Designing a minibinder for a 4VR domain protein

The target is a 4-vinyl reductase 4VR domain-containing protein from Chloroflexota.

Target sequence: MMTESEPCNCSVQMAQIVLEGAREVLNSAEMATLFESAGVRLPDTTSPTTADGNDIKLLAAALEMRYGALGSRGAAVRIGRASFQGVMQVFGSEDGFEAEEHRLLPVRKRARAGLEKLAAIFECACGIHMAVTTEPEAWLWTLADCETCHDPRVETTVSHFLLGLLREYLAWSSGGKVFQVEETACHADGDPNCVIRIQRLPLD

Starting binder: MNLRRLIAALQDAFEENFHIEDPAERRAAIAEFLRERGVGFDAERLERYLRRVEASPGHRDRRIREIVEEEEG

This is the structural model for those sequences.
């Protein structure tokens, strides 16, 4: 009997996108050193079928081992920026980013609609509940624990990836405008959730 | 000067210089990063901000915002 749900392919695709972004930021030799020093095998990113969802968790651990808490955060942000192009290449068409109705929205509405699309993509890929809500002057992206899949280390690393990725997304969707994207809460600092705040008005 | 722009620039400067472990070298790199982007801080004030951020072990983005708002707002 055919199951009614399929595994979310986003986790394999997302892992590959993120690892390719990491290769761009760190190069292949540093990637090999990074994983070796963490005591784990370097994932093979040359084939779409060889990455898996654990590769993001392994990368997170390896970054922390290599760079410490401060350095690993910066690395994750840079990797998130580098990963944006891959995310759009894989998900841009099928998730409606290229649809005429989406492209013709005013900038602020298009940015908001795309945040919802991205939240669904990353929730599927990371197994972390994600919600985008609206305040008078900002959008809030919350990474909320679900009852069955809580790992503060992974949530923290994903939050840092999103800081970088969302800055690139917002520039891309607005035709080059710069938005303030700030982490206002994080598990690494003892908060119950990671929260990213995005001011709705671009910086001057 | 736009306060939000100052905050965002300083946050970016710390993130872009993640690889520099020595605090003095990192502060110099951050200062150069800001100068290249036309973000002006008085040298003494910038040094004070950077040292205050370094002394705060968590929530770097929030701490940067708090420091800038306190001193410039």
């Amino acid at each position: 009997m055919m199951t009614e749900s399929e595994p979310c392919n986003c986790s394999v695709q997302m892992a590959q996108i993120v690892l390719e972004g990491a290769r761009e930021v760190l190069n292949s030799a540093e990637m090999a050193t990074l994983f070796e020093s963490a005591g784990v095998r370097l994932p093979d990113t040359t084939s779409p079928t060889t990455a898996d969802g654990n590769d993001i968790k392994l990368l997170a651990a390896a970054l922390e081992m290599r760079y410490g808490a401060l350095g690993s955060r910066g690395a994750a942000v840079r990797i998130g920026r580098a990963s944006f192009q891959g995310v759009m290449q894989v998900f841009g068409s099928e998730d409606g980013f290229e649809a005429e109705e989406h492209r013709l929205l005013p900038v602020r509405k298009r940015a908001r609609a795309g945040l919802e699309k991205l939240a669904a993509i990353f929730e599927c890929a990371c197994g972390i509940h994600m919600a985008v809500t609206t305040e008078p002057e900002a959008w809030l992206w919350t990474l909320a624990d679900c009852e069955t899949c809580h790992d503060p280390r992974v949530e923290t690393t994903v939050s840092h990836f999103l800081l970088g990725l969302l800055r690139e997304y917002l520039a891309w969707s607005s035709g080059g405008k710069v938005f303030q994207v700030e982490e206002t809460a994080c598990h690494a600092d003892g908060d119950p959730n990671c929260v990213i705040r995005i001011q709705r008005l671009p910086l001057d | 000067m736009n306060l939000r722009r100052l905050i965002a620039a300083l946050q970016d400067a710390f993130e872009e210089n993640f690889h520099i472990e020595d605090p003095a070298e990192r502060r110099a790199a951050i200062a150069e990063f800001l100068r290249e982007r036309g973000v002006g801080f008085d040298a003494e004030r910038l040094e004070r901000y950077l040292r205050r951020v370094e002394a705060s072990p968590g929530h770097r983005d929030r701490r940067i915002r708090e420091i800038v708002e306190e001193e410039e707002g």

Every structure and binding outcome here is a computed prediction, with no measurement behind it.

Trial 1. Would ordering E16→Q be expected to give us a better binder than we have now? Prediction: no, a worse binder. The replacement removes a negative charge from the binder's first helix while keeping the side chain's size. Neither version can be placed reliably on the target, so no contact explains the drop. The starting design remains the running best.

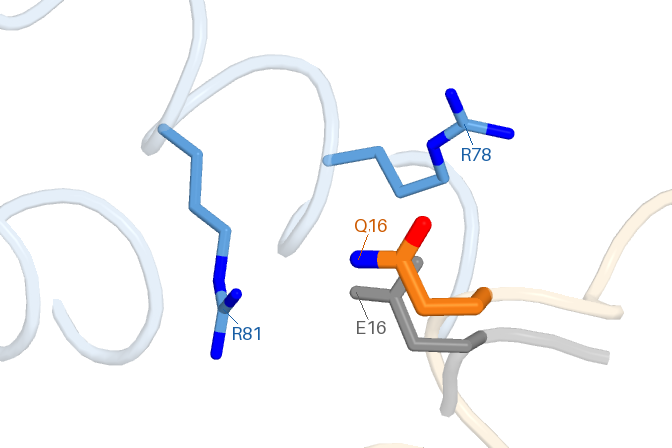
E16→Q near target R78 and R81, with the old side chain in gray, the new one in orange and target residues in blue. These views use one predicted model apiece and draw its polar contacts as dashes; the text counts only contacts that most of the models share.

Trial 2. Is the modelled binder worse after F18→M than the running best is? Prediction: yes, it binds worse. In the loop after the first helix, a rigid aromatic ring gives way to a flexible, still hydrophobic chain. The binding position stays uncertain, and we keep F18.

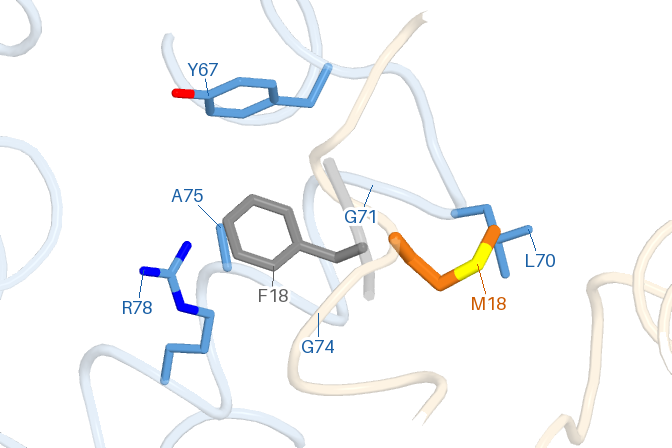
F18→M with target Y67, L70, G71, G74, A75 and R78.

Trial 3. Does F18→P improve predicted binding to the target? Prediction: no, it makes binding worse. Proline restricts the loop's backbone and offers less hydrophobic surface. Either might matter, but without a trustworthy complex we cannot tell, and the replacement is dropped.

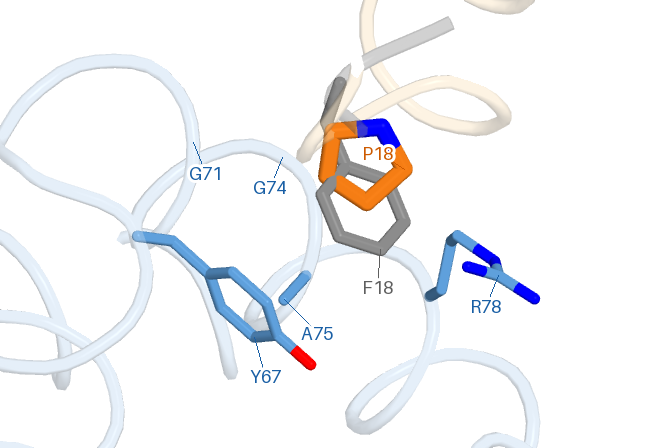
F18→P with target Y67, G71, G74, A75 and R78.

Trial 4. Should we expect a better binder if we order R4→F? Prediction: no, a worse one. Near the start of the first helix, a charged hydrogen-bond donor becomes a nonpolar ring. The binder is no more settled on the target than before, leaving the cause open. R4 stays.

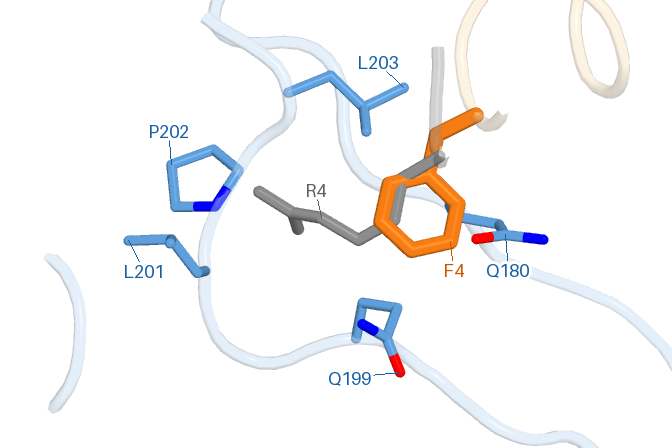
R4→F with target Q180, Q199, L201, P202 and L203.

Trial 5. Does E15→P leave the modelled binder worse than the running best? Prediction: yes, it binds worse. Proline lacks the backbone NH that helical hydrogen bonding uses, so it may disturb the first helix. That is an inference from chemistry alone, since neither version docks convincingly. We keep E15.

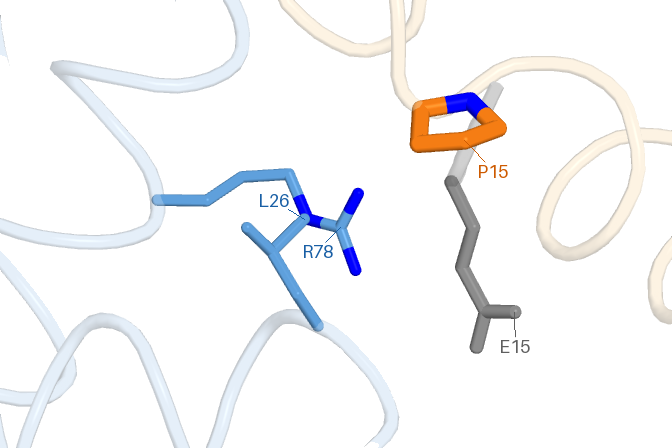
E15→P with target L26 and R78, the old binder overlaid on the new pose.

Trial 6. Does F18→K improve computed binding? Prediction: no, it makes binding worse. This puts a positive charge in the loop, again with no dependable contacts to read. Methionine, proline and lysine have all fallen short, which suggests that the ring is useful here. F18 stays.

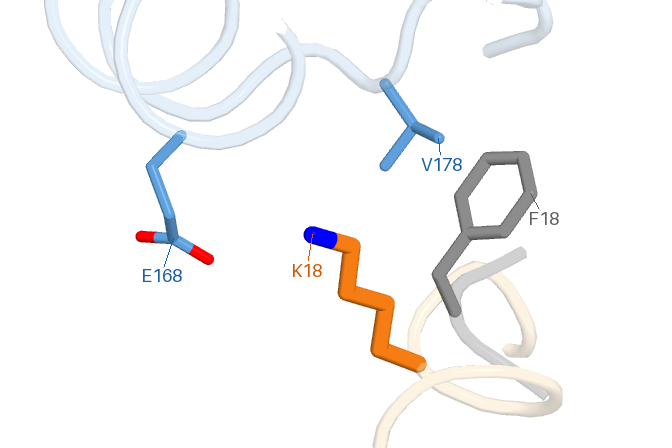
F18→K with target E168 and V178, the old binder overlaid on the new pose.

Trial 7. Would ordering E16→K give us a better predicted binder? Prediction: no, a worse binder. Reversing this charge on the first helix fails, as neutralizing it did. Both results fit a preference for an acid, although the placement is too uncertain to name a partner. The starting design is still the running best.

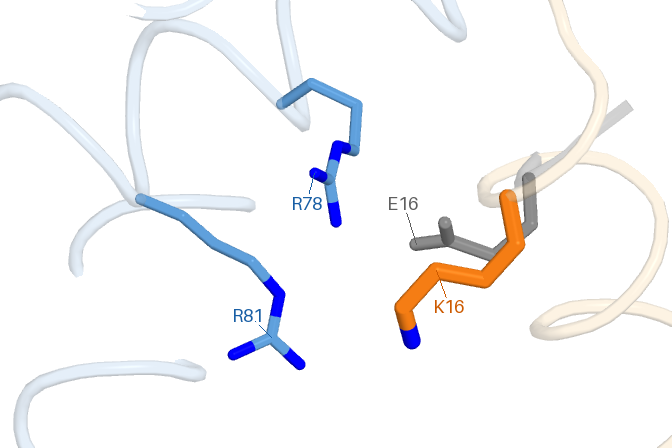
E16→K with target R78 and R81.

Trial 8. Is the modelled binder worse after R60→T than the running best is? Prediction: no, it binds better. The binder now takes up a credible position, with T60, in its fourth helix, just grazing target R73. So light a contact hardly explains the gain. More plausibly, removing a long, positive side chain lets this helix approach the target's arginine. T60 joins the running best.

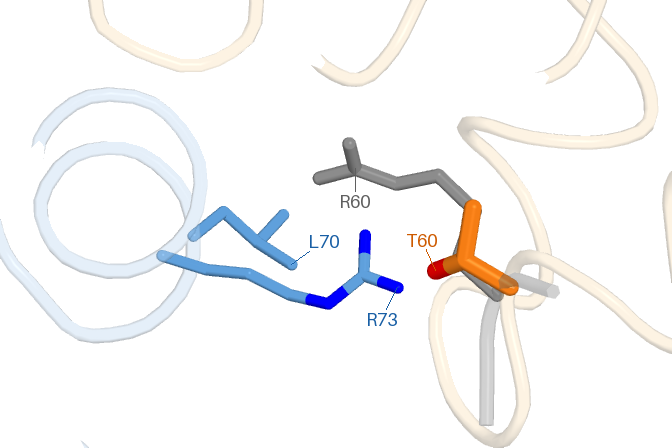
R60→T with target L70 and R73.

Trial 9. Does E15→R improve predicted binding to the target? Prediction: yes. Binder E15 had a salt bridge to target R73 and lay against V77. The arginine keeps the V77 contact and hydrogen-bonds to the backbone of target V181, but gives up the bridge and sits near the like charge of target R167. Elsewhere, binder H19 meets target Y67, binder F18 leaves target R73 and G74, and binder D61 loses its own bridge to R73. The new contacts may outweigh these costs, though simple charge matching would suggest otherwise. R15 is carried forward.

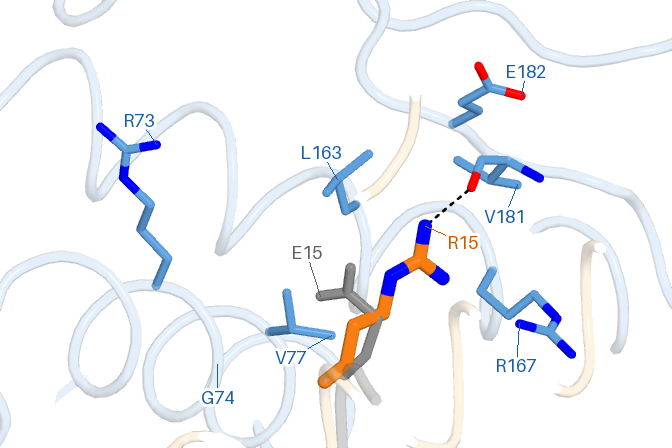
E15→R with target R73, G74, V77, L163, R167, V181 and E182.

Trial 10. Would ordering I7→F be expected to give us a better binder than we have now? Prediction: no, a far worse binder. I7, on the binder's first helix, only brushes target Q180. With the larger ring in its place, the complex no longer has a reliable arrangement, so we cannot identify a particular clash or lost bond. The running best keeps I7.

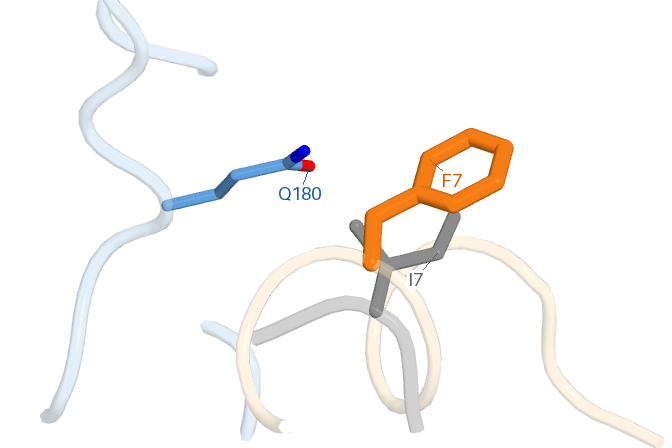
I7→F with target Q180.

Trial 11. Is the modelled binder worse after R15→D than the running best is? Prediction: no, it binds better. Aspartate gives up the hydrogen bond to target V181, stays against V77, and forms salt bridges with both R73 and R167, turning a repulsion into an attraction. Binder F18 and D61 regain their contacts with target R73, while binder R62 loses a hydrogen bond to the backbone of target T184. Since glutamate did worse than arginine, charge cannot be the whole story; the shorter acid probably fits this spot better. D15 enters the running best.

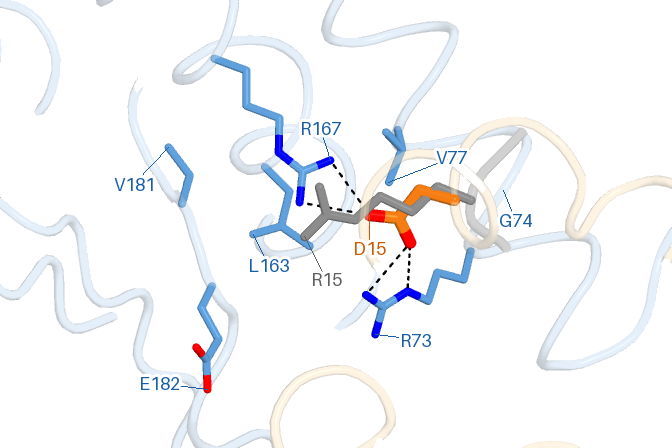
R15→D with target R73, G74, V77, L163, R167, V181 and E182.

Trial 12. Does R5→K improve computed binding? Prediction: no, it's roughly neutral. At this first-helix position, both side chains rest against target L203, presumably through the carbon stretch they share. Binder R65 loses contact with target E182, at little apparent cost. The running best retains R5.

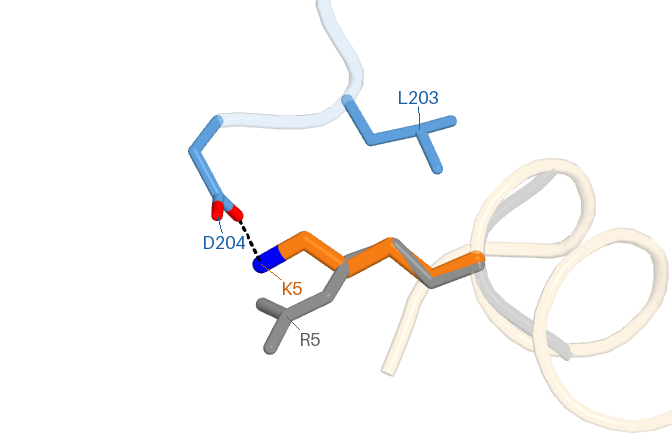
R5→K with target L203 and D204.

Trial 13. Should we expect a better binder if we order R4→F on the present running best? Prediction: no, a far worse one. Binder R4 hydrogen-bonds to target Q199 and the backbone of L201, and leans on L203. Phenylalanine preserves only the L203 contact, and the neighboring binder R5 loses its touch on L203. The likely lesson is that hydrophobic contact cannot substitute for these polar bonds. We keep R4.

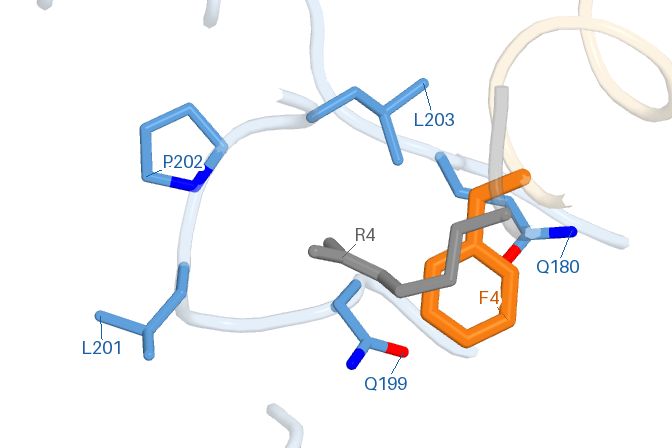
R4→F with target Q180, Q199, L201, P202 and L203.

Trial 14. Does D61→T leave the modelled binder worse than the running best? Prediction: yes, it binds far worse. From the fourth helix, D61 forms a salt bridge with target R73, contacts E182 and hydrogen-bonds to the backbone of E183. Threonine hydrogen-bonds to R73 and E183 and nestles against the latter, but has no charge for a bridge. The binder shifts: its F14, D15 and F18 pick up target L70, G74 and V25 respectively, while its F18 leaves L70 and its R4 lets go of L201 and L203. The acid appears to help hold the whole binder in register, and D61 stays.

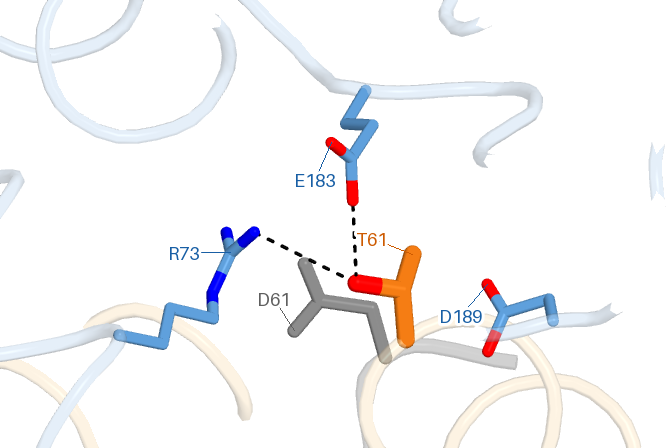
D61→T with target R73, E183 and D189, the old binder overlaid on the new pose.

Trial 15. Does G58→W improve predicted binding to the target? Prediction: no, it's roughly neutral. The glycine, in the loop before the fourth helix, scarcely reaches target D189, whereas tryptophan lies against it. Binder Q11 gains a hydrogen bond to target E182, and binder D61 a salt bridge to target R167. However, binder R4 loses its bond to target Q199, and binder F18 parts from target R73. Gains and losses seem to cancel, so we keep G58.

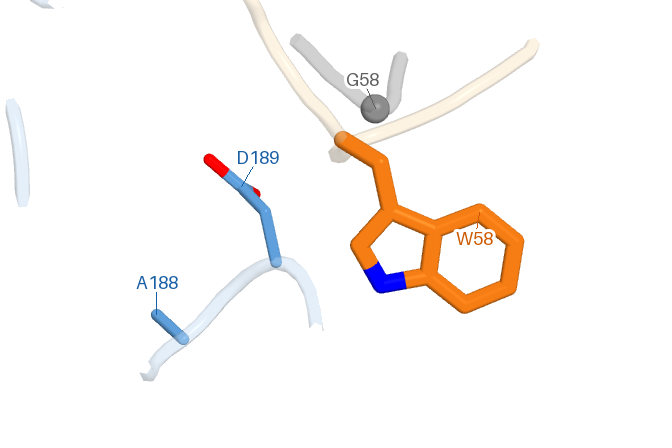
G58→W with target A188 and D189.

Trial 16. Would ordering I7→F on the present running best give us a better predicted binder? Prediction: yes, a far better binder. Where isoleucine only skims target Q180, the ring lies across Q180 and E182. Binder R4, R5 and Q11 gain hydrogen bonds to the backbones of target P202, D204 and V181 respectively. In exchange, binder R5 leaves target L203, D15 loses its bridge to target R167, and F18 leaves target R73. The only sequence difference from trial 10 is D15 in place of R15, so the aspartate may seat the helix where the ring can fit. F7 joins the running best.

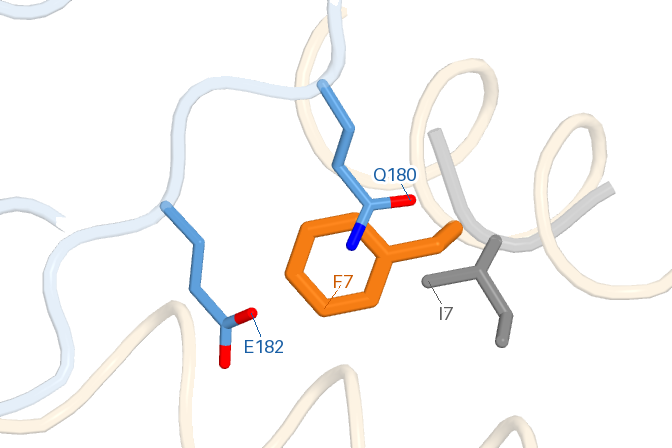
I7→F with target Q180 and E182.

Trial 17. Is the modelled binder worse after F7→L than the running best is? Prediction: yes, it binds far worse. Leucine makes only glancing contact with target Q180 and E182. Binder R4 loses its bond to target P202, and binder R5 loses its hold on target D204; a new salt bridge from binder E21 to target R66 does not compensate. Leucine and isoleucine both trail phenylalanine in this setting, suggesting that a broad, flat side chain matters more than hydrophobicity alone. F7 stays.

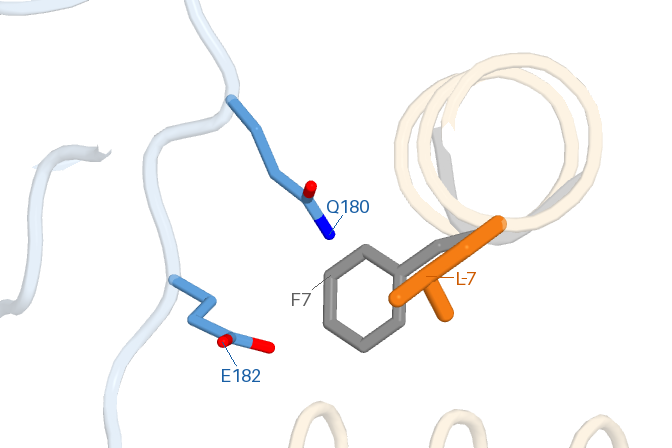
F7→L with target Q180 and E182.

The best design overall comes from trial 16. It differs from the start by I7→F + E15→D + R60→T, has a confidently modelled interface, and is predicted to bind far better.

Final binder: MNLRRLFAALQDAFDENFHIEDPAERRAAIAEFLRERGVGFDAERLERYLRRVEASPGHTDRRIREIVEEEEG

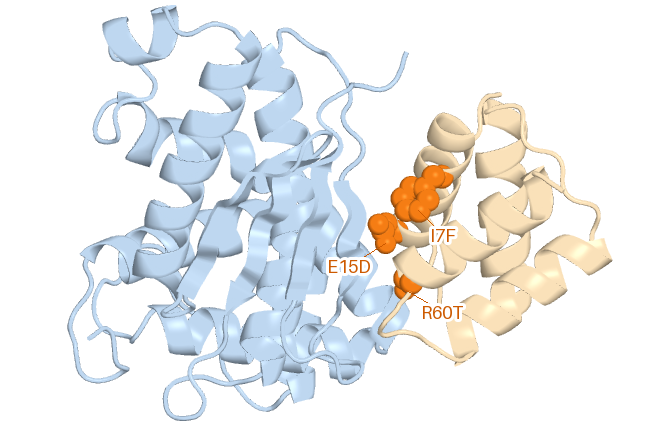
The whole final complex, with the target in pale blue, the binder in pale orange and the side chains that differ from the start as orange spheres.

What does this target want from a binder? The predictions favor acids facing its helical arginines. Binder D15 and D61 both pair with target R73, binder D12 with R167, and binder E16 with R81. Position 15 does best with the short aspartate, position 61 appears to need its charge, and neighboring position 60 prefers threonine to arginine.

Along the target's strand and tail, the predictions favor an aromatic ring at binder position 7 over Q180 and E182, as seen with D15 in place, and an arginine at position 4 to hydrogen-bond with Q199 and the backbones of L201 and P202. Target L70 supplies a hydrophobic contact for binder F18, V53, E54 and P57, though only position 18 of these is varied. Lysine at position 5 and tryptophan at position 58 make little difference.

The predictions argue against phenylalanine at binder position 4, leucine at 7, threonine at 61, and F7 combined with R15. More tentatively, because those complexes are uncertain, they discourage proline at 15, removing the acid at 16 and giving up the ring at 18.